Engineer: The target is a MoaD/ThiS family protein from Bacillota: MQVKIKVYPPPFIKADALDQDNFIEIDEGGTLRQIYQKLKIPLFLSPFIYSTVNYKKTNLDTSLKKGDIVSFISFMSGG

The starting binder is an antibody Fv: VH: EVQLQESGPGLVKPSETLSLTCTVSGDSVTRNAWNWIRQPPGRALEWMGYISSSGDTLYSLSLRSRITISRDTSKNQYSLRLSSVTAADTAMYYCALMTSRRLAFAYWGQGTTVTVSS VL: DIVLTQSPSSLSASVGDRVTITCRASESLTEILRRLLHWFQQKPGKAPKLLIYLVSKLDSGVPSRFSGSGSGTDFTLTISSLQPEDFATYYCQQGSYDSLTFGQGTKLEIK

Predicted starting complex, target first:
Amino acid sequence: MQVKIKVYPPPFIKADALDQDNFIEIDEGGTLRQIYQKLKIPLFLSPFIYSTVNYKKTNLDTSLKKGDIVSFISFMSGG
Amino acid sequence: EVQLQESGPGLVKPSETLSLTCTVSGDSVTRNAWNWIRQPPGRALEWMGYISSSGDTLYSLSLRSRITISRDTSKNQYSLRLSSVTAADTAMYYCALMTSRRLAFAYWGQGTTVTVSS
Amino acid sequence: DIVLTQSPSSLSASVGDRVTITCRASESLTEILRRLLHWFQQKPGKAPKLLIYLVSKLDSGVPSRFSGSGSGTDFTLTISSLQPEDFATYYCQQGSYDSLTFGQGTKLEIK
């Protein structure tokens, strides 16, 4: 069973996997990692991309549910 | 200046676990992404995986079932464990830092050789 | 997964020569991933040293005789006038979606 997730993609990625309203479908119980994968955001760059689920910074293996909002912000400065 | 130093046993028996530690100075292991890269004798470099500022890990697909990368923030160290080793795991092992400014491995340890042999 | 093929695998050259090493990716990647192409120098017994990042940017302290260029699947490292300290093995490195890949290396030897 698939659920719709609202996604605000990073500006440096063409988000071809999103529909016109910025939704993407994933399997129920899917994770933020799967959003990276579907949007073709390089996983090895994830340490430098600030991503949130429902406005909270989360880990890649966080499960998503119907109605969740995933947001990506550009690279964070390294220290 | 950021400095990285590998440490651990140079000889590991087949089927046992390879265990290495990287000691970091000049930066905190709670920032950036801290990598392990290896190089078998006379061969190309192979990225193994990292641990990130949030504690997330990413492992190369070929090693995912055998690799664990962890950190000890109190000692400013991160570590590699590779289980069930064979002769194919004989290599020079490097710790390395990928920085946000370059998106490249800008800082490397000097490397430590691990030989897998009976 | 992406394969990076360097040409030549080995090269003999004299001090003062212009040297060009190529790196070809097995497939064209998205625009952002193509830019994540880096070059490293490695001398025997030493860790790799970053030379060029993001296709063409020289790392701090790298002599201006080194340059990088390329787009799509084809990238080059050029040494405009070879110096004795430049004899080493050179690697290109690029990330695909879920992995980081190094080329097989190009060994540059004194003629």
């Amino acid at each position: 069973m698939q659920v719709k997730i609202k996604v605000y993609p990073p500006p440096f990625i063409k988000a071809d996997a999103l529909d016109q309203d910025n939704f993407i479908e994933i399997d129920e119980g899917g994770t933020l990692r799967q959003i990276y994968q579907k949007l073709k955001i390089p996983l090895f760059l994830s340490p430098f991309i600030y991503s949130t689920v429902n406005y909270k910074k989360t880990n890649l293996d966080t499960s998503l549910k119907k109605g969740d909002i995933v947001s990506f912000i550009s690279f964070m400065s390294g220290g | 200046e950021v400095q990285l130093q590998e440490s651990g046993p140079g000889l590991v028996k087949p089927s046992e676990t390879l265990s290495l530690t990287c000691t970091v100075s000049g930066d905190s292991v709670t920032r950036n992404a801290w990598n392990w890269i290896r190089q078998p004798p006379g061969r190309a470099l192979e990225w193994m995986g990292y641990i990130s500022s949030s504690g997330d890990t990413l492992y190369s697909l070929s090693l995912r079932s055998r690799i664990t990368i962890s950190r000890d923030t109190s000692k400013n160290q991160y570590s590699l464990r590779l289980s069930s080793v064979t002769a194919a795991d004989t290599a020079m092992y490097y710790c390395a830092l990928m920085t946000s400014r370059r998106l490249a491995f800008a800082y490397w340890g000097q490397g430590t050789t691990v030989t897998v042999s009976s | 997964d992406i394969v990076l093929t360097q040409s030549p695998s080995s090269l003999s050259a004299s001090v003062g020569d212009r040297v060009t090493i190529t790196c070809r990716a097995s497939e064209s990647l998205t625009e952002i991933l193509r830019r994540l192409l880096h070059w490293f120098q490695q001398k025997p017994g030493k860790a790799p040293k970053l030379l060029i990042y993001l296709v063409s940017k020289l790392d701090s302290g790298v002599p201006s005789r080194f340059s990088g260029s390329g787009s799509g699947t084809d990238f080059t490292l050029t040494i405009s006038s070879l110096q004795p300290e430049d004899f080493a093995t050179y690697y290109c490195q690029q990330g695909s979606y879920d992995s980081l890949t190094f080329g097989q290396g190009t060994k540059l030897e004194i003629k």

How does it sit?

Analyst: Every structure and outcome here reflects a computed picture of the interface, with no laboratory measurement behind it. Numbering is sequential along each chain, and binder residues are marked heavy or light.

The Fv surrounds a largely hydrophobic helical stretch of the target, L43 to F48. Light L33, L36 and L100 gather around target F44, while heavy M98, S100 and L103 cover target F48. Heavy Y50 lies against target F44 and P47, and hydrogen-bonds to S46 and the L43 backbone. Light Y97 also bonds to that backbone, and heavy D56 meets target N59 in a loop.

Engineer: With heavy D to E at position 27, is the variant a weaker or stronger partner for the target?

Analyst: Neither, by the prediction. This CDR-H1 position makes no lasting target contact with either acid, so the starting design remains our template.

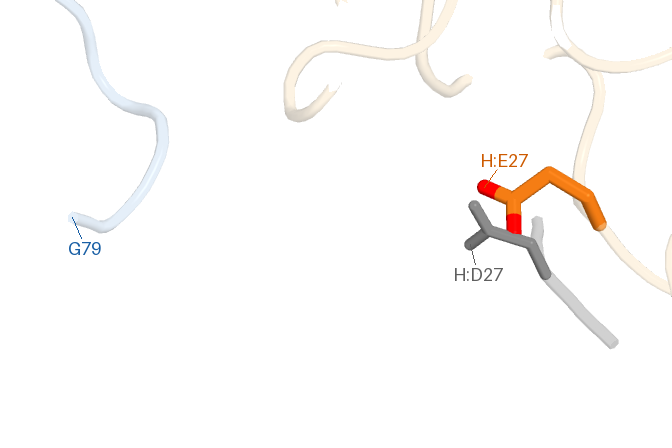
Heavy D to E at position 27, with the old side chain gray, the new one orange and target G79 blue. Here and below, any dashes link polar atoms that lie close in one sampled model; a bond that most other predictions lack is treated as absent in the text.

Engineer: Give me a call on heavy S to A at position 100: keep, cut, or indifferent?

Analyst: Indifferent; predicted binding is flat. Both residues rest against target F48 from CDR-H3, suggesting that the serine hydroxyl adds little.

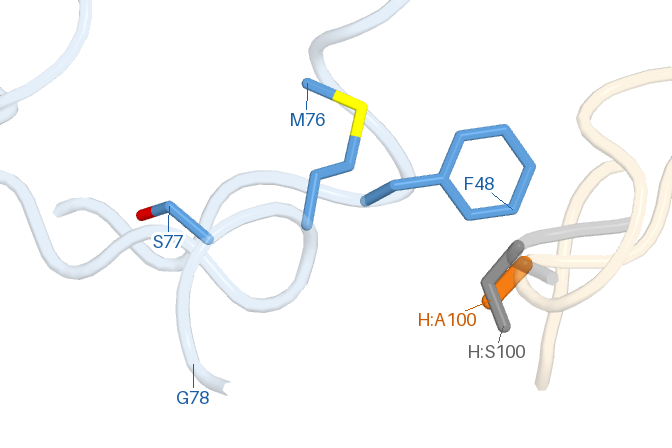
Heavy S to A at position 100, with target F48, M76, S77 and G78.

Engineer: I'm thinking about light Y to Q at position 97. Worth it?

Analyst: Not for binding; no change is expected. In CDR-L3, tyrosine lies against target K40 and P42. Glutamine keeps K40, gives up P42 and adds a hydrogen bond to the I41 backbone, perhaps an even trade. The backbone-to-backbone bond with target L43 survives.

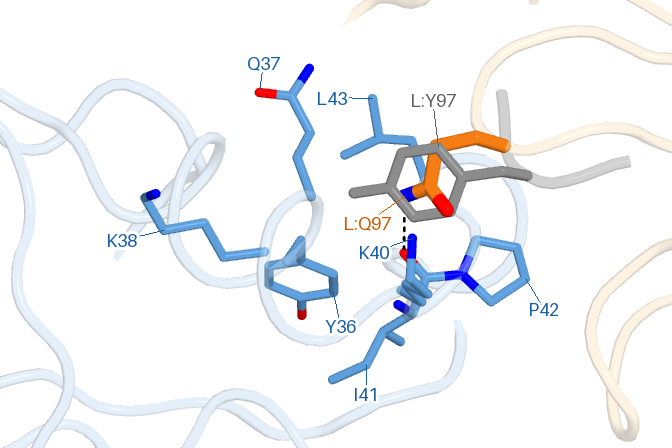
Light Y to Q at position 97, with target K40, I41, P42 and L43.

Engineer: Does light L to F at position 36 make a weaker or stronger partner?

Analyst: Stronger, the prediction says, and this becomes the template. Both side chains reach target F44 and L45 from CDR-L1, but the larger aromatic ring may fit that hydrophobic surface more fully. Elsewhere, the heavy T57 backbone gains a hydrogen bond to target R33, while heavy L58 loses touch with target F44.

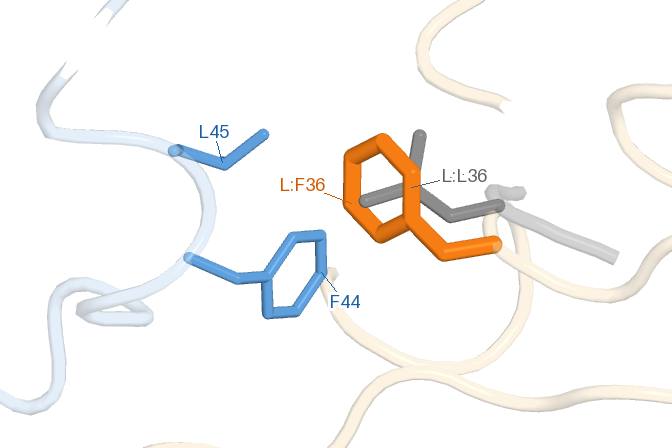
Light L to F at position 36, with target F44 and L45.

Engineer: Keep, cut, or indifferent on light Y to D at position 97?

Analyst: Cut; modelled binding worsens. Aspartate retains the backbone bond with target L43 but loses tyrosine's contacts with K40 and P42. It is probably too short and polar to cover that loop, and no salt bridge to the lysine appears.

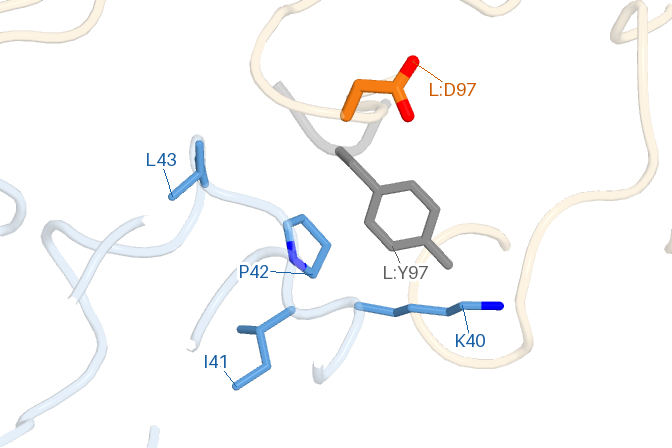
Light Y to D at position 97, with target K40 through L43.

Engineer: Would heavy Y to V at position 50 be worthwhile?

Analyst: Probably not; binding is predicted to fall. Valine at this CDR-H2 position keeps target P47 but loses F44 and the hydrogen bonds to L43 and S46. Nearby, heavy D56 loses the contact and backbone hydrogen bond it has with target L60 in the template, and heavy T57 releases target R33. Heavy R64 also approaches that arginine, which may be repulsive. A new contact between heavy A33 and target F48 apparently cannot compensate.

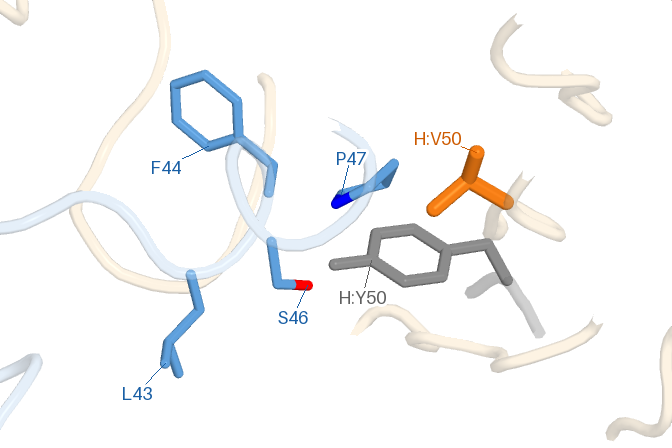
Heavy Y to V at position 50, with target L43, F44, S46 and P47.

Engineer: Is the variant with light Y to M at position 97 weaker or stronger?

Analyst: Apparently neither, as modelled, so tyrosine stays. Methionine lies along target K40, I41 and P42 and preserves the L43 backbone bond, so a long flexible chain seems able to replace the ring. The bond from heavy T57 to target R33 disappears at no evident cost.

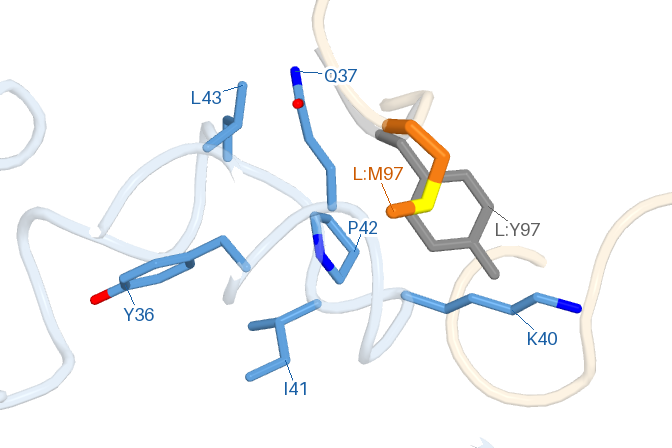
Light Y to M at position 97, with target K40, I41, P42 and L43.

Engineer: Your call on heavy L to N at position 103: keep, cut, or indifferent?

Analyst: Cut; predicted binding worsens sharply. Leucine in CDR-H3 nestles against target L45 and F48, whereas asparagine only grazes F48 and M76. A polar amide is likely a poor match for this oily patch. Heavy D56 and T57 also lose their holds on target L60 and R33. New contacts, from light I32 to target L45 and from light R35 to target M76 and S77, do not rescue the variant.

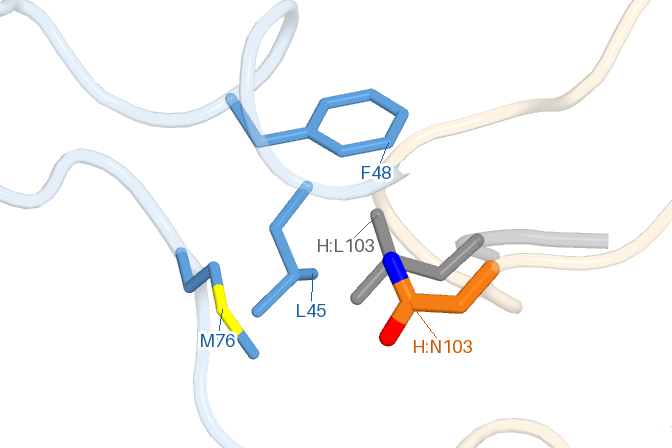
Heavy L to N at position 103, with target L45, F48 and M76.

Engineer: I'm considering heavy S to L at position 100. Worth it?

Analyst: Not for binding, which is expected to hold level. Leucine keeps target F48 and adds M76, while heavy D56 sits near the like-charged target D61. The extra hydrophobic contact brings no net gain.

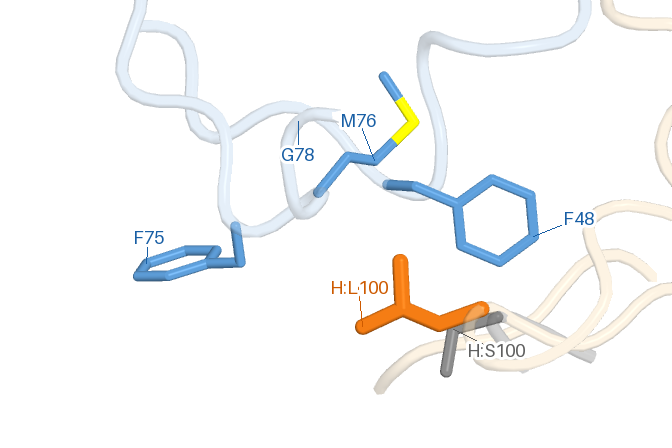
Heavy S to L at position 100, with target F48, F75 and M76.

Engineer: Weaker or stronger with heavy D to R at position 56?

Analyst: Much weaker, by the prediction. Aspartate touches target N59 and L60 and hydrogen-bonds to the L60 backbone. Arginine keeps only N59, and heavy T57 loses its bond to target R33. The loop seems to suit a short hydrogen-bond acceptor, a role that a long, positive donor cannot fill.

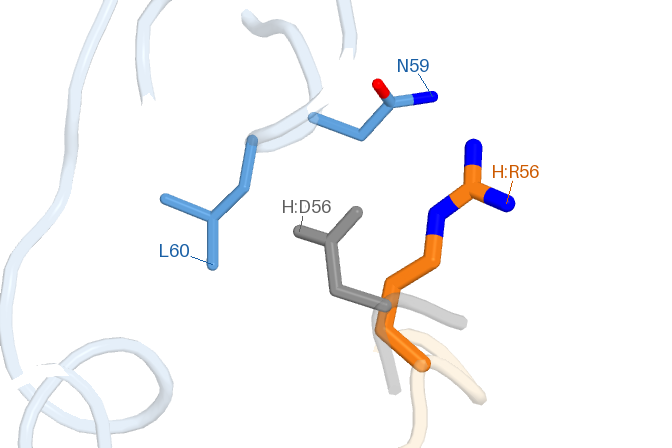
Heavy D to R at position 56, with target N59 and L60.

Engineer: Heavy S to K at position 52: keep, cut, or indifferent?

Analyst: Cut; computed binding declines. Lysine touches target P47 as serine does, but heavy D56 parts from target L60 and heavy T57 from target R33. Its bulk or charge may unsettle the way CDR-H2 lies.

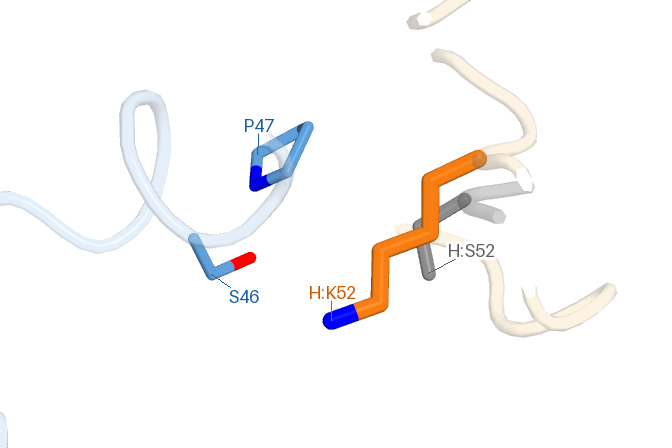
Heavy S to K at position 52, with target S46 and P47.

Engineer: Is heavy D to N at position 56 worth making?

Analyst: Probably not; a drop in binding is predicted. Despite its similar size, asparagine holds neither target N59 nor L60 steadily, and the heavy T57 bond to target R33 goes too. Taken with arginine, this suggests that the carboxylate itself matters, perhaps as a stronger acceptor for the target backbone.

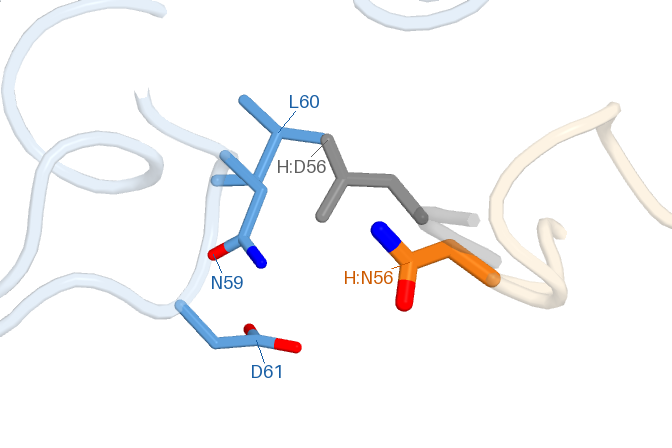
Heavy D to N at position 56, with target N59, L60 and D61.

Engineer: Does heavy Y to Q at position 50 give a weaker or stronger partner?

Analyst: Stronger, as modelled, so it joins light F36 in the template. Glutamine gives up tyrosine's hydrogen bonds and only brushes target L43, F44 and P47. However, heavy L58 and M98 now reach target F44 and heavy A33 reaches target F48, though light I32 loses target P42.

Removing the ring may let these neighbours close in. Valine also removes it and fares worse, so room alone is no explanation. The difference may be that glutamine brings added coverage of target F44 while preserving the CDR-H2 bonds to target L60 and R33.

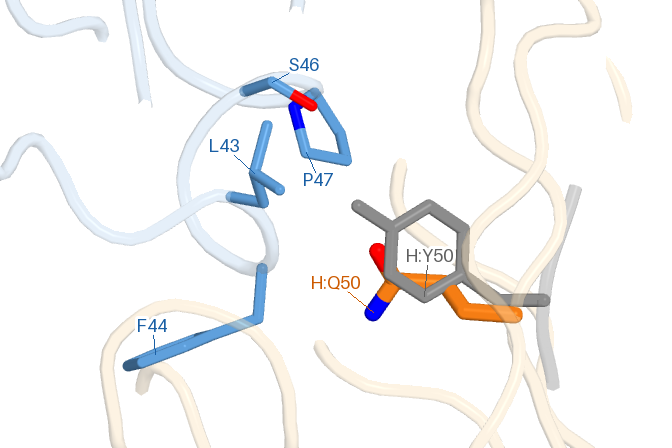
Heavy Y to Q at position 50, with target L43, F44, S46 and P47.

Engineer: Give me a call on light S to M at position 96: keep, cut, or indifferent?

Analyst: Keep; predicted binding improves, and the template takes the edit. Either residue merely skims target P42 and F44 from CDR-L3, so the direct contacts don't explain the gain. Light I32 regains target P42, which hints at an indirect effect.

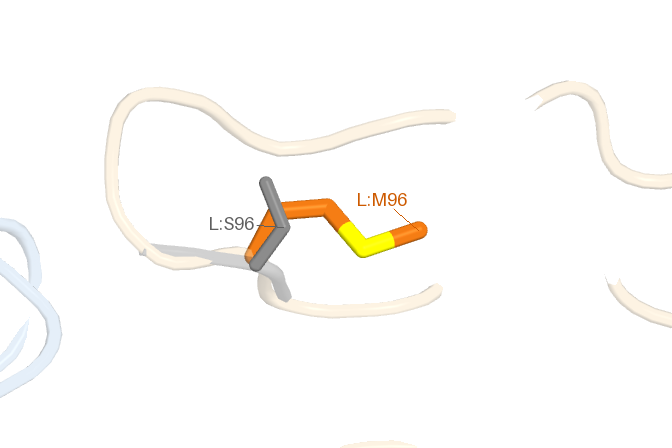
Light S to M at position 96, with no target residue near enough to be drawn.

Engineer: How about heavy S to H at position 100? Worth it?

Analyst: Not for binding; no change is predicted, and serine stays. Histidine meets target F48 just as serine does, and heavy Q50 settles against target F44. As with alanine and leucine, the position seems tolerant.

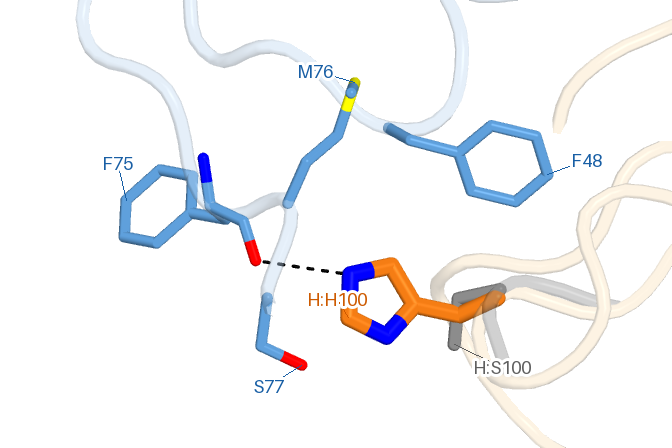
Heavy S to H at position 100, with target F48, F75, M76 and S77.

Engineer: Is the variant with light F to I at position 36 weaker or stronger?

Analyst: Weaker, according to the prediction. Isoleucine still touches target F44 and L45, and light L33 gains target F44. But light I32 and Y97 lose target P42, and heavy A33 loses target F48. With leucine also trailing phenylalanine, the ring's size or flat shape probably matters beyond hydrophobicity.

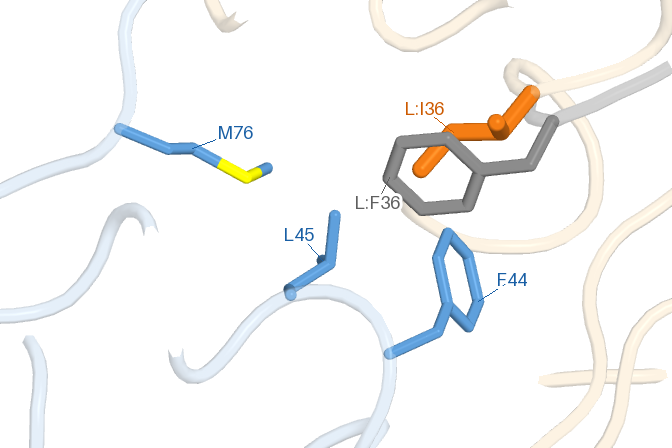
Light F to I at position 36, with target F44, L45 and M76.

Engineer: Which design comes out best overall?

Analyst: The one combining light L to F at position 36, heavy Y to Q at position 50 and light S to M at position 96. It is predicted to bind far better than the start, and its interface is modelled with confidence.

Its sequence is: VH: EVQLQESGPGLVKPSETLSLTCTVSGDSVTRNAWNWIRQPPGRALEWMGQISSSGDTLYSLSLRSRITISRDTSKNQYSLRLSSVTAADTAMYYCALMTSRRLAFAYWGQGTTVTVSS VL: DIVLTQSPSSLSASVGDRVTITCRASESLTEILRRFLHWFQQKPGKAPKLLIYLVSKLDSGVPSRFSGSGSGTDFTLTISSLQPEDFATYYCQQGMYDSLTFGQGTKLEIK

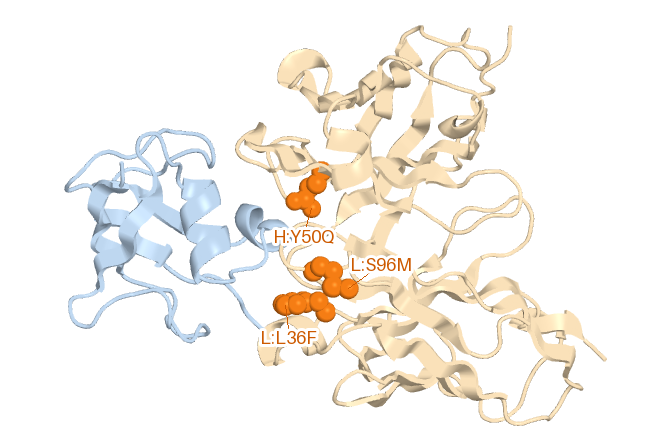
The whole final complex, with the target pale blue, the binder pale orange and the side chains that differ from the start as orange spheres.

Engineer: So what does this target want from a binder?

Analyst: The predictions favor hydrophobic cover over target F44, L45 and F48, with an aromatic ring at light 36 and leucine at heavy 103, supported by heavy A33, L58 and M98 and light L100. They prefer glutamine at heavy 50 and methionine at light 96, possibly for the way their neighbours settle.

At the target's loops, they favor aspartate at heavy 56 against the L60 backbone, and a side chain at light 97 long enough to lie against target K40 while its backbone bonds to L43. Tyrosine, glutamine and methionine all serve there. Heavy 100 accepts small or larger residues without benefit.

The edits they discourage are asparagine at heavy 103, arginine or asparagine at heavy 56, lysine at heavy 52, valine at heavy 50, aspartate at light 97, and replacing the light F36 ring with a branched aliphatic chain.